The target is 50S ribosomal protein L17 from Candidatus Niyogibacteria.

Target sequence: MRHRKKGRKFGRVRKTRKAFLKSVLRSFVERGKIETTLARAKTVGSLAEKLVTKAKKGGLSKRREIMFWLTPSQTSKILEISQAFKNRRGGYTRITRTRRREHDKAEMAILEFVK

Starting binder sequence: QLTEDDLTWADWELASNTAKEAAKEFLKKNPNASDKEEREAFYDVFDEVAEEILEEKAKRRAKQ

A model of the two together, with the target as the first chain:
Amino acid sequence: MRHRKKGRKFGRVRKTRKAFLKSVLRSFVERGKIETTLARAKTVGSLAEKLVTKAKKGGLSKRREIMFWLTPSQTSKILEISQAFKNRRGGYTRITRTRRREHDKAEMAILEFVK
Amino acid sequence: QLTEDDLTWADWELASNTAKEAAKEFLKKNPNASDKEEREAFYDVFDEVAEEILEEKAKRRAKQ
Repeated sequence: MRHRKKGRKFGRVRKTRKAFLKSVLRSFVERGKIETTLARAKTVGSLAEKLVTKAKKGGLSKRREIMFWLTPSQTSKILEISQAFKNRRGGYTRITRTRRREHDKAEMAILEFVK
Repeated sequence: QLTEDDLTWADWELASNTAKEAAKEFLKKNPNASDKEEREAFYDVFDEVAEEILEEKAKRRAKQ
């Protein structure tokens, strides 16, 4: 029936995954705390911490890098969040493992900004 | 003489939204573009819009 995957599947799969991760990152910035899979929490947490660092540094270059990932309103939010970390040198997020999700057995975690 | 500190939030939104549309158009014309090429297309337009806004603000200040 379906004989095989197409040759250009690799490129489309990468773009789809990036769009999904961007969506999760945006949700995290808006809510400050999300539950997701452990793997996603690690990836999104790393991205969010990089955006906090850019927000603390400021400038046109850093602002455009943030706005590539986030909407204008979400950018305003992460700028506000970054003020709470003015005197911290990193470790802006925390990942807490919770439970294994029943239907697919995925290991779940809570990702949140510290403080 | 004018810097990014002279950009209002509306100016940042304009640069961001314009750059997002330009990046979308770039990807339509270049469907195999890399992640880096997509980012650079966004950055180039973002910087262009922001610089144009700062130039216009500078012209208004010079006329005072």

All structures and binding changes here are computed predictions, not measurements.

E40Q+E51N on the binder — predicted call: better. Both mutations remove a negative charge from helix 2. Position 40 stays clear of the target, and N51 only grazes the target's L60, so the contacts do little to explain the gain. This design becomes the running best.

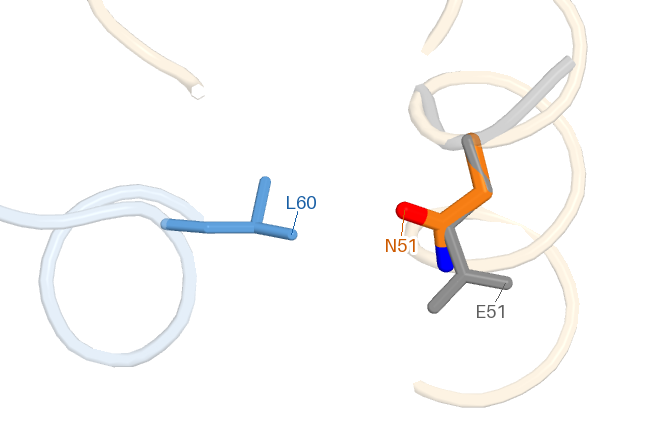
E51N beside target L60, with the old side chain in gray, the new one in orange and target residues in blue. Dashes in these pictures mark polar contacts in a single prediction; the discussion ignores those that don't recur across predictions.

With R39I+F42D+F46W, binding to the target drops sharply, per the model. In the running best, these helix 2 residues cover a largely hydrophobic patch: R39 lies against target F68, F42 against target M67 and F68, and F46 against target L60, R64 and M67. The variant cannot be placed reliably. A carboxylate facing that patch is a plausible cause, though the three mutations cannot be separated.

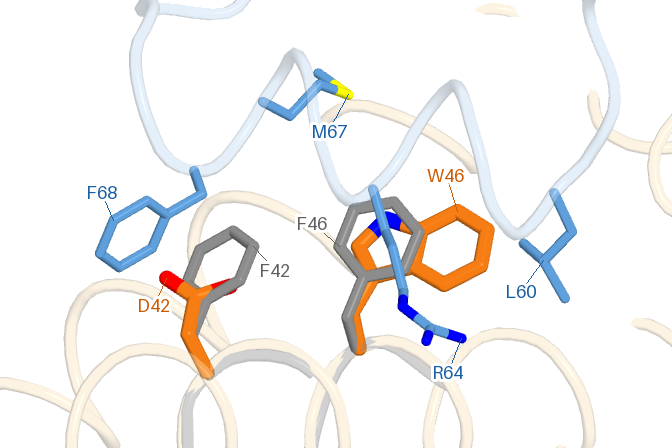
F46W and F42D, overlaid on the earlier design's pose, with target L60, R64, M67 and F68.

Bearing D35L+E38V+Y43N, the binder is predicted to bind much less strongly. D35 and E38 both lose salt bridges to target K18. L35 rests against target K18 and F68 instead, while V38 hardly reaches F68. N43 hydrogen-bonds to target R64 but gives up the tyrosine's contact with target E65. The new contacts apparently cannot replace the charge pairs and the aromatic ring.

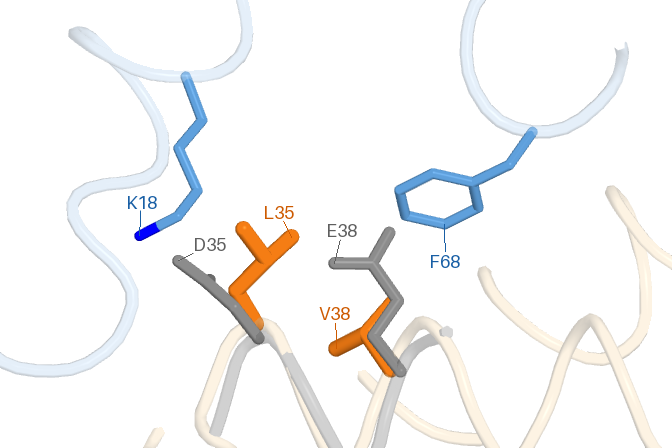
D35L and E38V with target K18 and F68.

What is modeled in this case is F46L+D47E, and it appears to impair binding severely. No dependable binding arrangement emerges. Both mutations look conservative, but leucine may underfill the space F46 occupies among target L60, R64 and M67, and the longer glutamate may misplace the salt bridge D47 makes with R64.

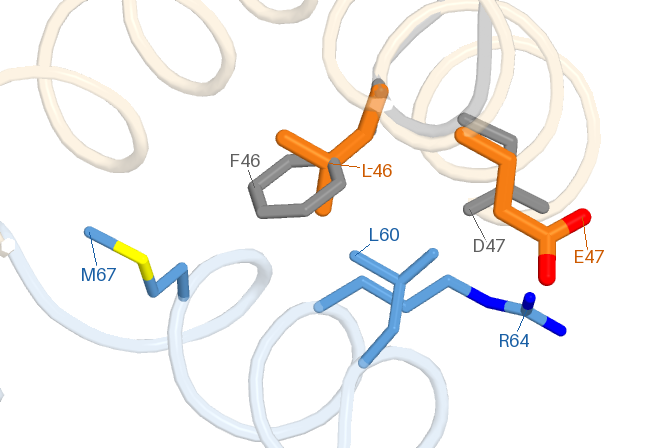
F46L and D47E, superimposed on the earlier design's pose, with target L60, R64 and M67.

Introduced into the running best, W9M+K20R produces a predicted gain in binding. In helix 1, W9 spans target P72, T75, S76 and L79, whereas M9 touches only P72. K20 sits near the similarly charged target R26, while R20 has no consistent partner. Elsewhere, binder D5 forms a salt bridge with target R63, binder E4 also meets R63 and binder W12 reaches target P72, although the backbone hydrogen bond from binder P31 to target K15 disappears. The benefit may come from this resettling, and both mutations carry forward.

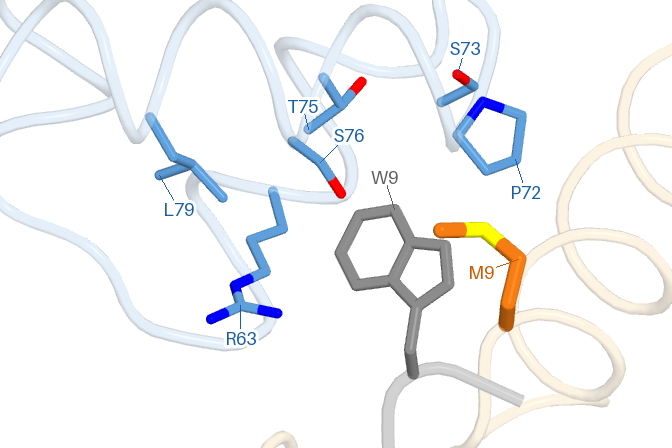
W9M with target R63, P72, S73, T75, S76 and L79.

Think of D35S+R39E+F46D as a major downgrade to predicted binding. The model finds no convincing placement for this design. It removes D35's salt bridges to target R14 and K18, reverses the charge beside target F68, and replaces the ring lying against target R64 and M67 with a small acid. Any of these could contribute.

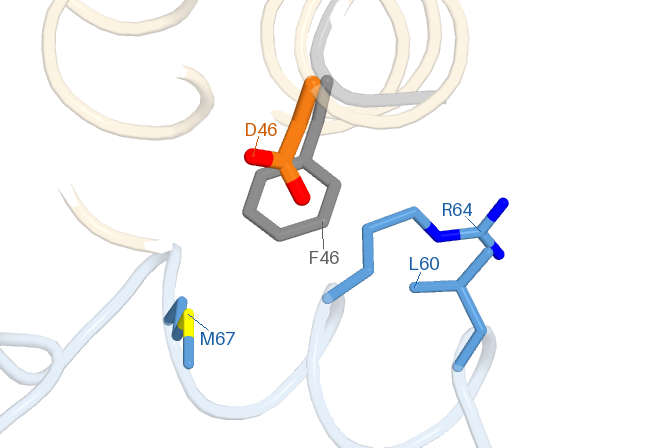
F46D, laid over the earlier design's pose, with target L60, R64 and M67.

E4M+L7E — predicted call: much worse. In the binder's opening loop, E4 hydrogen-bonds to the backbone of target G59 and touches G59, L60 and R63; M4 keeps only L60. L7's faint contact with target L60 vanishes with glutamate. Binder W12 and S16 also leave target P72, so the damage may extend into helix 1, despite new contacts from binder S16 to target M67 and binder F46 to L60.

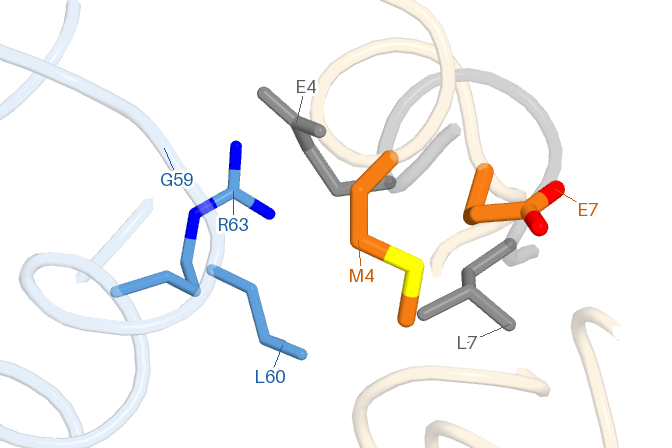
E4M and L7E with target G59, L60 and R63.

With R20Y+F42W, binding drops, per the model. Neither residue at position 20 engages the target. W42 keeps the phenylalanine's contacts with target M67 and F68 and adds R64, but three pairings break: binder D5 with target R63, binder E38 with target F68, and binder A50 with target L60. The larger ring may disturb the fit around it.

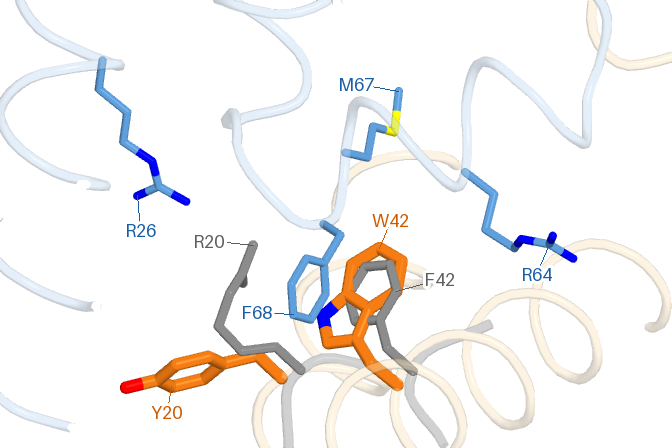
F42W and R20Y with target R26, R64, M67 and F68.

Bearing D5K+A15I+S16W, the binder is expected to bind more strongly. Where S16 touches only target P72, W16 lies against target M67, T71 and P72 and hydrogen-bonds to the backbone of M67 and L70. Tryptophan offers both a broad nonpolar face and a hydrogen-bond donor, making it the likeliest source of the gain. Position 15 stays off the target, K5 forfeits the salt bridge to target R63, and binder E4 loses R63 and its hydrogen bond to target G59. All three mutations join the running best.

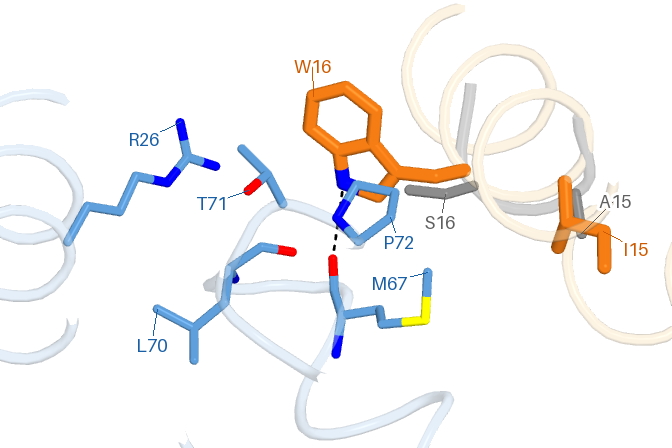
S16W and A15I with target R26, M67, L70, T71 and P72.

Modeled next is M9W+W12H, which appears to leave binding essentially unaffected. W9 regains target T75, S76 and L79. H12 gives up target L60 and P72 but stays against R63 and M67, adding a hydrogen bond to R63. Binder E4 recovers its lost contacts, while binder D35 loses its salt bridge to target K18. Gains and losses may cancel, and the running best stands.

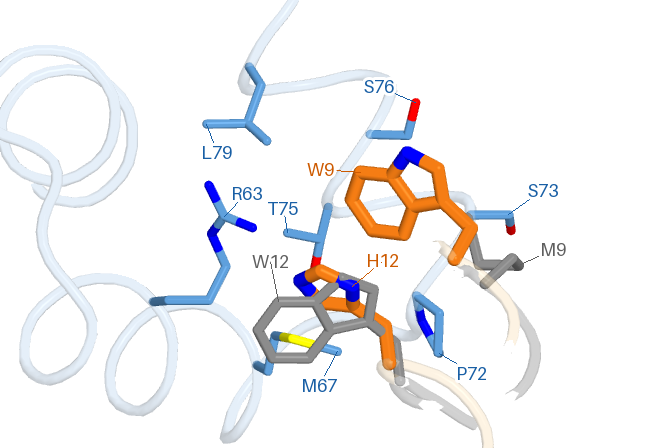
W12H and M9W with target R63, M67, P72, S73, T75, S76 and L79.

Introduced into the running best, W12E+R39H produces no clear net change in predicted binding. E12 trades the tryptophan's broad contact with target L60, R63, M67 and P72 for a salt bridge to R63. H39 stays against target F68 and adds a hydrogen bond to target K18. Position 12 therefore seems able to use a polar group in place of bulk, at least alongside H39. Neither mutation is kept.

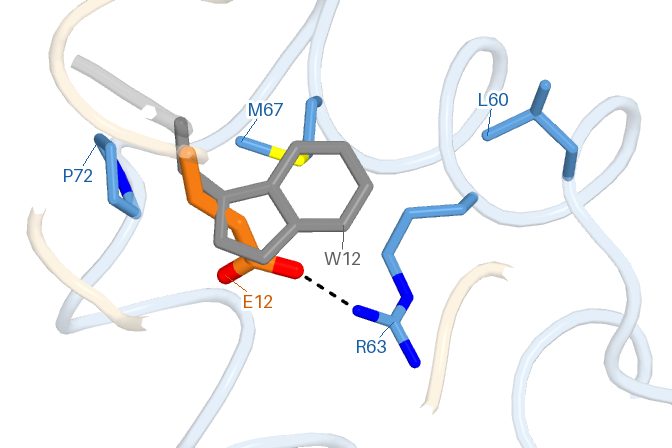
W12E with target L60, R63, M67 and P72.

Think of W12E+A50I+N51M as a steep downgrade to computed binding. E12 again pairs with target R63, I50 touches target L60 as the alanine does, and M51 loses the asparagine's glancing contact with L60. Since W12E is tolerated in the preceding design, suspicion falls on the added bulk at 50 and 51. The contacts do not settle this, and H39 may have compensated there.

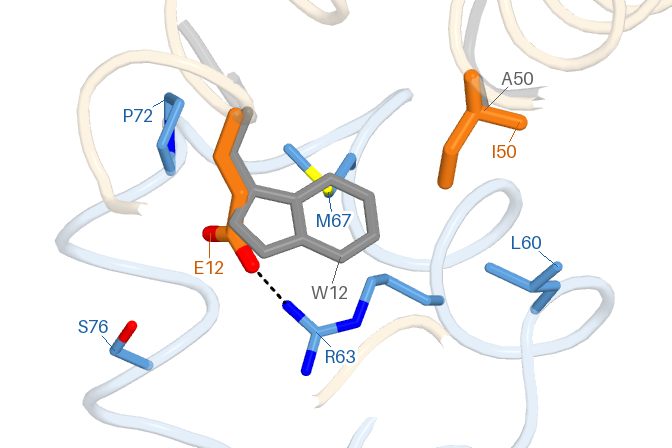
W12E and A50I with target L60, R63, M67, P72 and S76.

E4H+D35Y — predicted call: about the same. H4 keeps the contacts with target G59 and L60. Y35 replaces the salt bridges to target R14 and K18 by lying along both residues and hydrogen-bonding to the R14 backbone, while binder E38 leaves target F68. An aromatic ring can apparently stand in for the acid against these long basic side chains. The running best is unchanged.

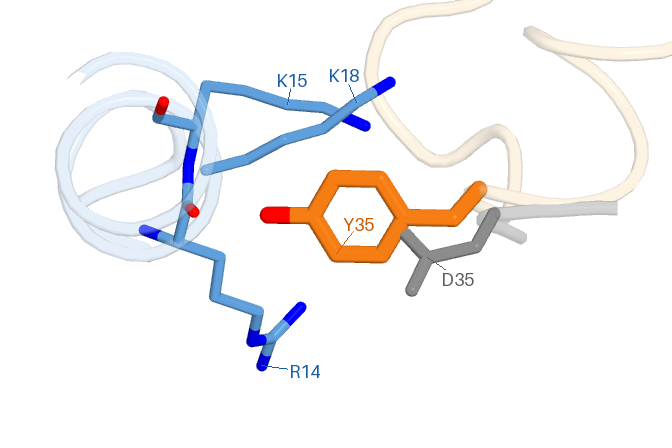
D35Y with target R14, K15 and K18.

With E13S+F42P, binding falls steeply, per the model. S13 only brushes target P72, which the glutamate rests against. P42 loses target M67 and F68 altogether, and binder E38 also leaves F68, although binder Y43 now reaches it. Proline removes the aromatic ring and tends to disrupt a helix, so it is the more probable cause.

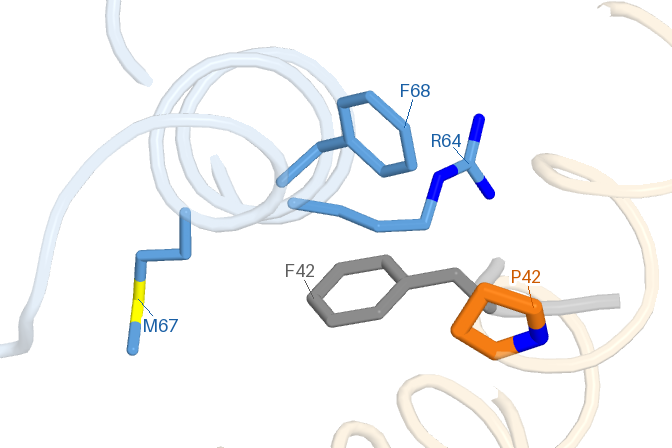
F42P with target R64, M67 and F68.

Bearing E4D+N32D, the binder has roughly unchanged predicted binding strength. The shorter D4 still meets target G59 and L60, and D32, in the loop between the helices, sheds only a marginal contact with target G7. Little changes at the interface, and neither mutation is adopted.

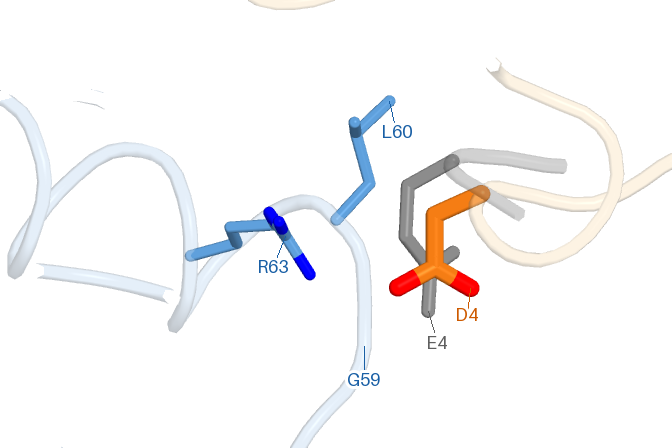
E4D with target G59, L60 and R63.

Here the modeled design is W12Q+R39Y+F46W, and it appears to impair binding greatly. The binder settles into a different position. Q12 keeps only target L60, hydrogen-bonding to its backbone. Y39 leaves target F68 for M67, T71 and P72 and makes hydrogen bonds, including one to target R26. W46 retains the phenylalanine's partners, but binder E4 leaves target G59 and L60 for a salt bridge with R64. The new bonds seem not to make up for the displaced fit.

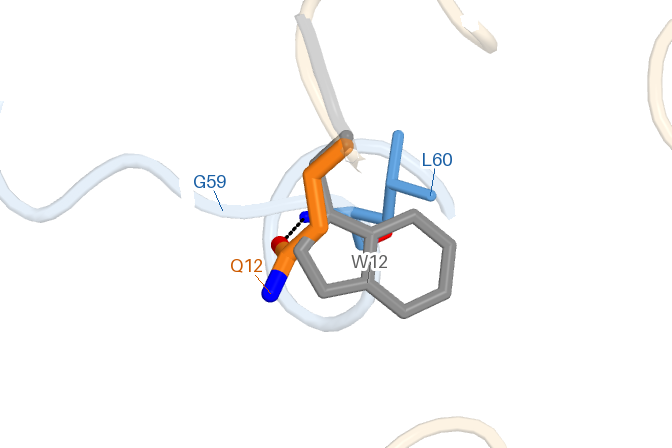
W12Q with target G59 and L60, the old binder overlaid on the new pose.

Introduced into the running best, M9W+I15A+W16S produces a loss in predicted binding. W9 again spreads across target P72, T75, S76 and L79, and position 15 remains out of contact. S16 keeps only target M67, losing T71, P72 and both backbone hydrogen bonds, and binder R20 now sits near the positive target R26. The result supports a role for W16 without isolating it.

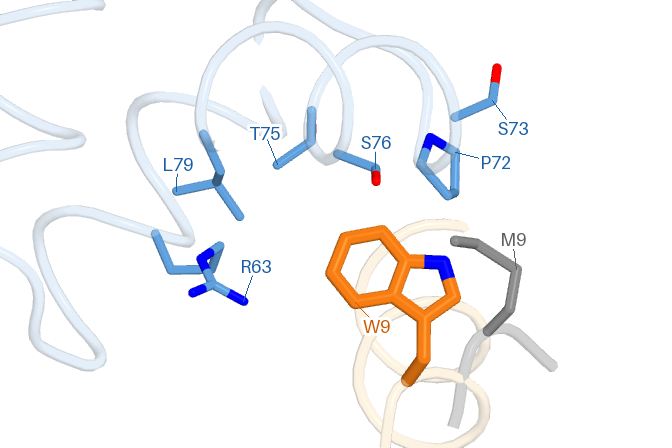
M9W with target R63, P72, S73, T75, S76 and L79.

The best design overall carries D5K+W9M+A15I+S16W+K20R+E40Q+E51N. Its interface is modeled with confidence, and its predicted binding is far better than the starting design's.

Final binder sequence: QLTEKDLTMADWELIWNTAREAAKEFLKKNPNASDKEERQAFYDVFDEVANEILEEKAKRRAKQ

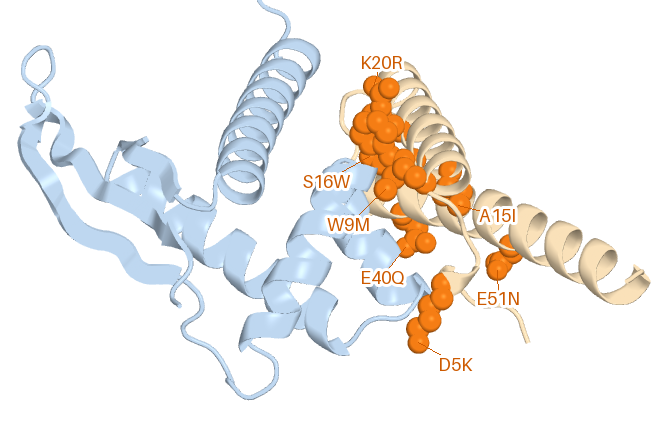
The whole final complex, with the target in pale blue, the binder in pale orange and side chains that differ from the start as orange spheres.

The predictions favor a binder that covers the target's L60, R64, M67, F68 and P72, though every inference about a single position rests on combined mutations. On the binder, keep phenylalanine at 42 and 46, since every design altering either fares worse, even with tryptophan. Tryptophan at 16 appears to suit the site formed by target M67, L70, T71 and P72, supplying both packing and backbone hydrogen bonds.

Around this core, the models favor acids facing the target's basic residues: binder D35 and E38 toward target R14 and K18, and binder D47 toward target R64, which binder Y43 also covers. There is some latitude, as tyrosine at 35, histidine or aspartate at 4, tryptophan at 9, histidine or glutamate at 12 and histidine at 39 all appear in neutral designs. The predictions argue against acids at 42 or 46, proline within helix 2 and stripping both acids from 35 and 38, and more tentatively against added bulk at 50 and 51 or pairing methionine at 4 with an acid at 7.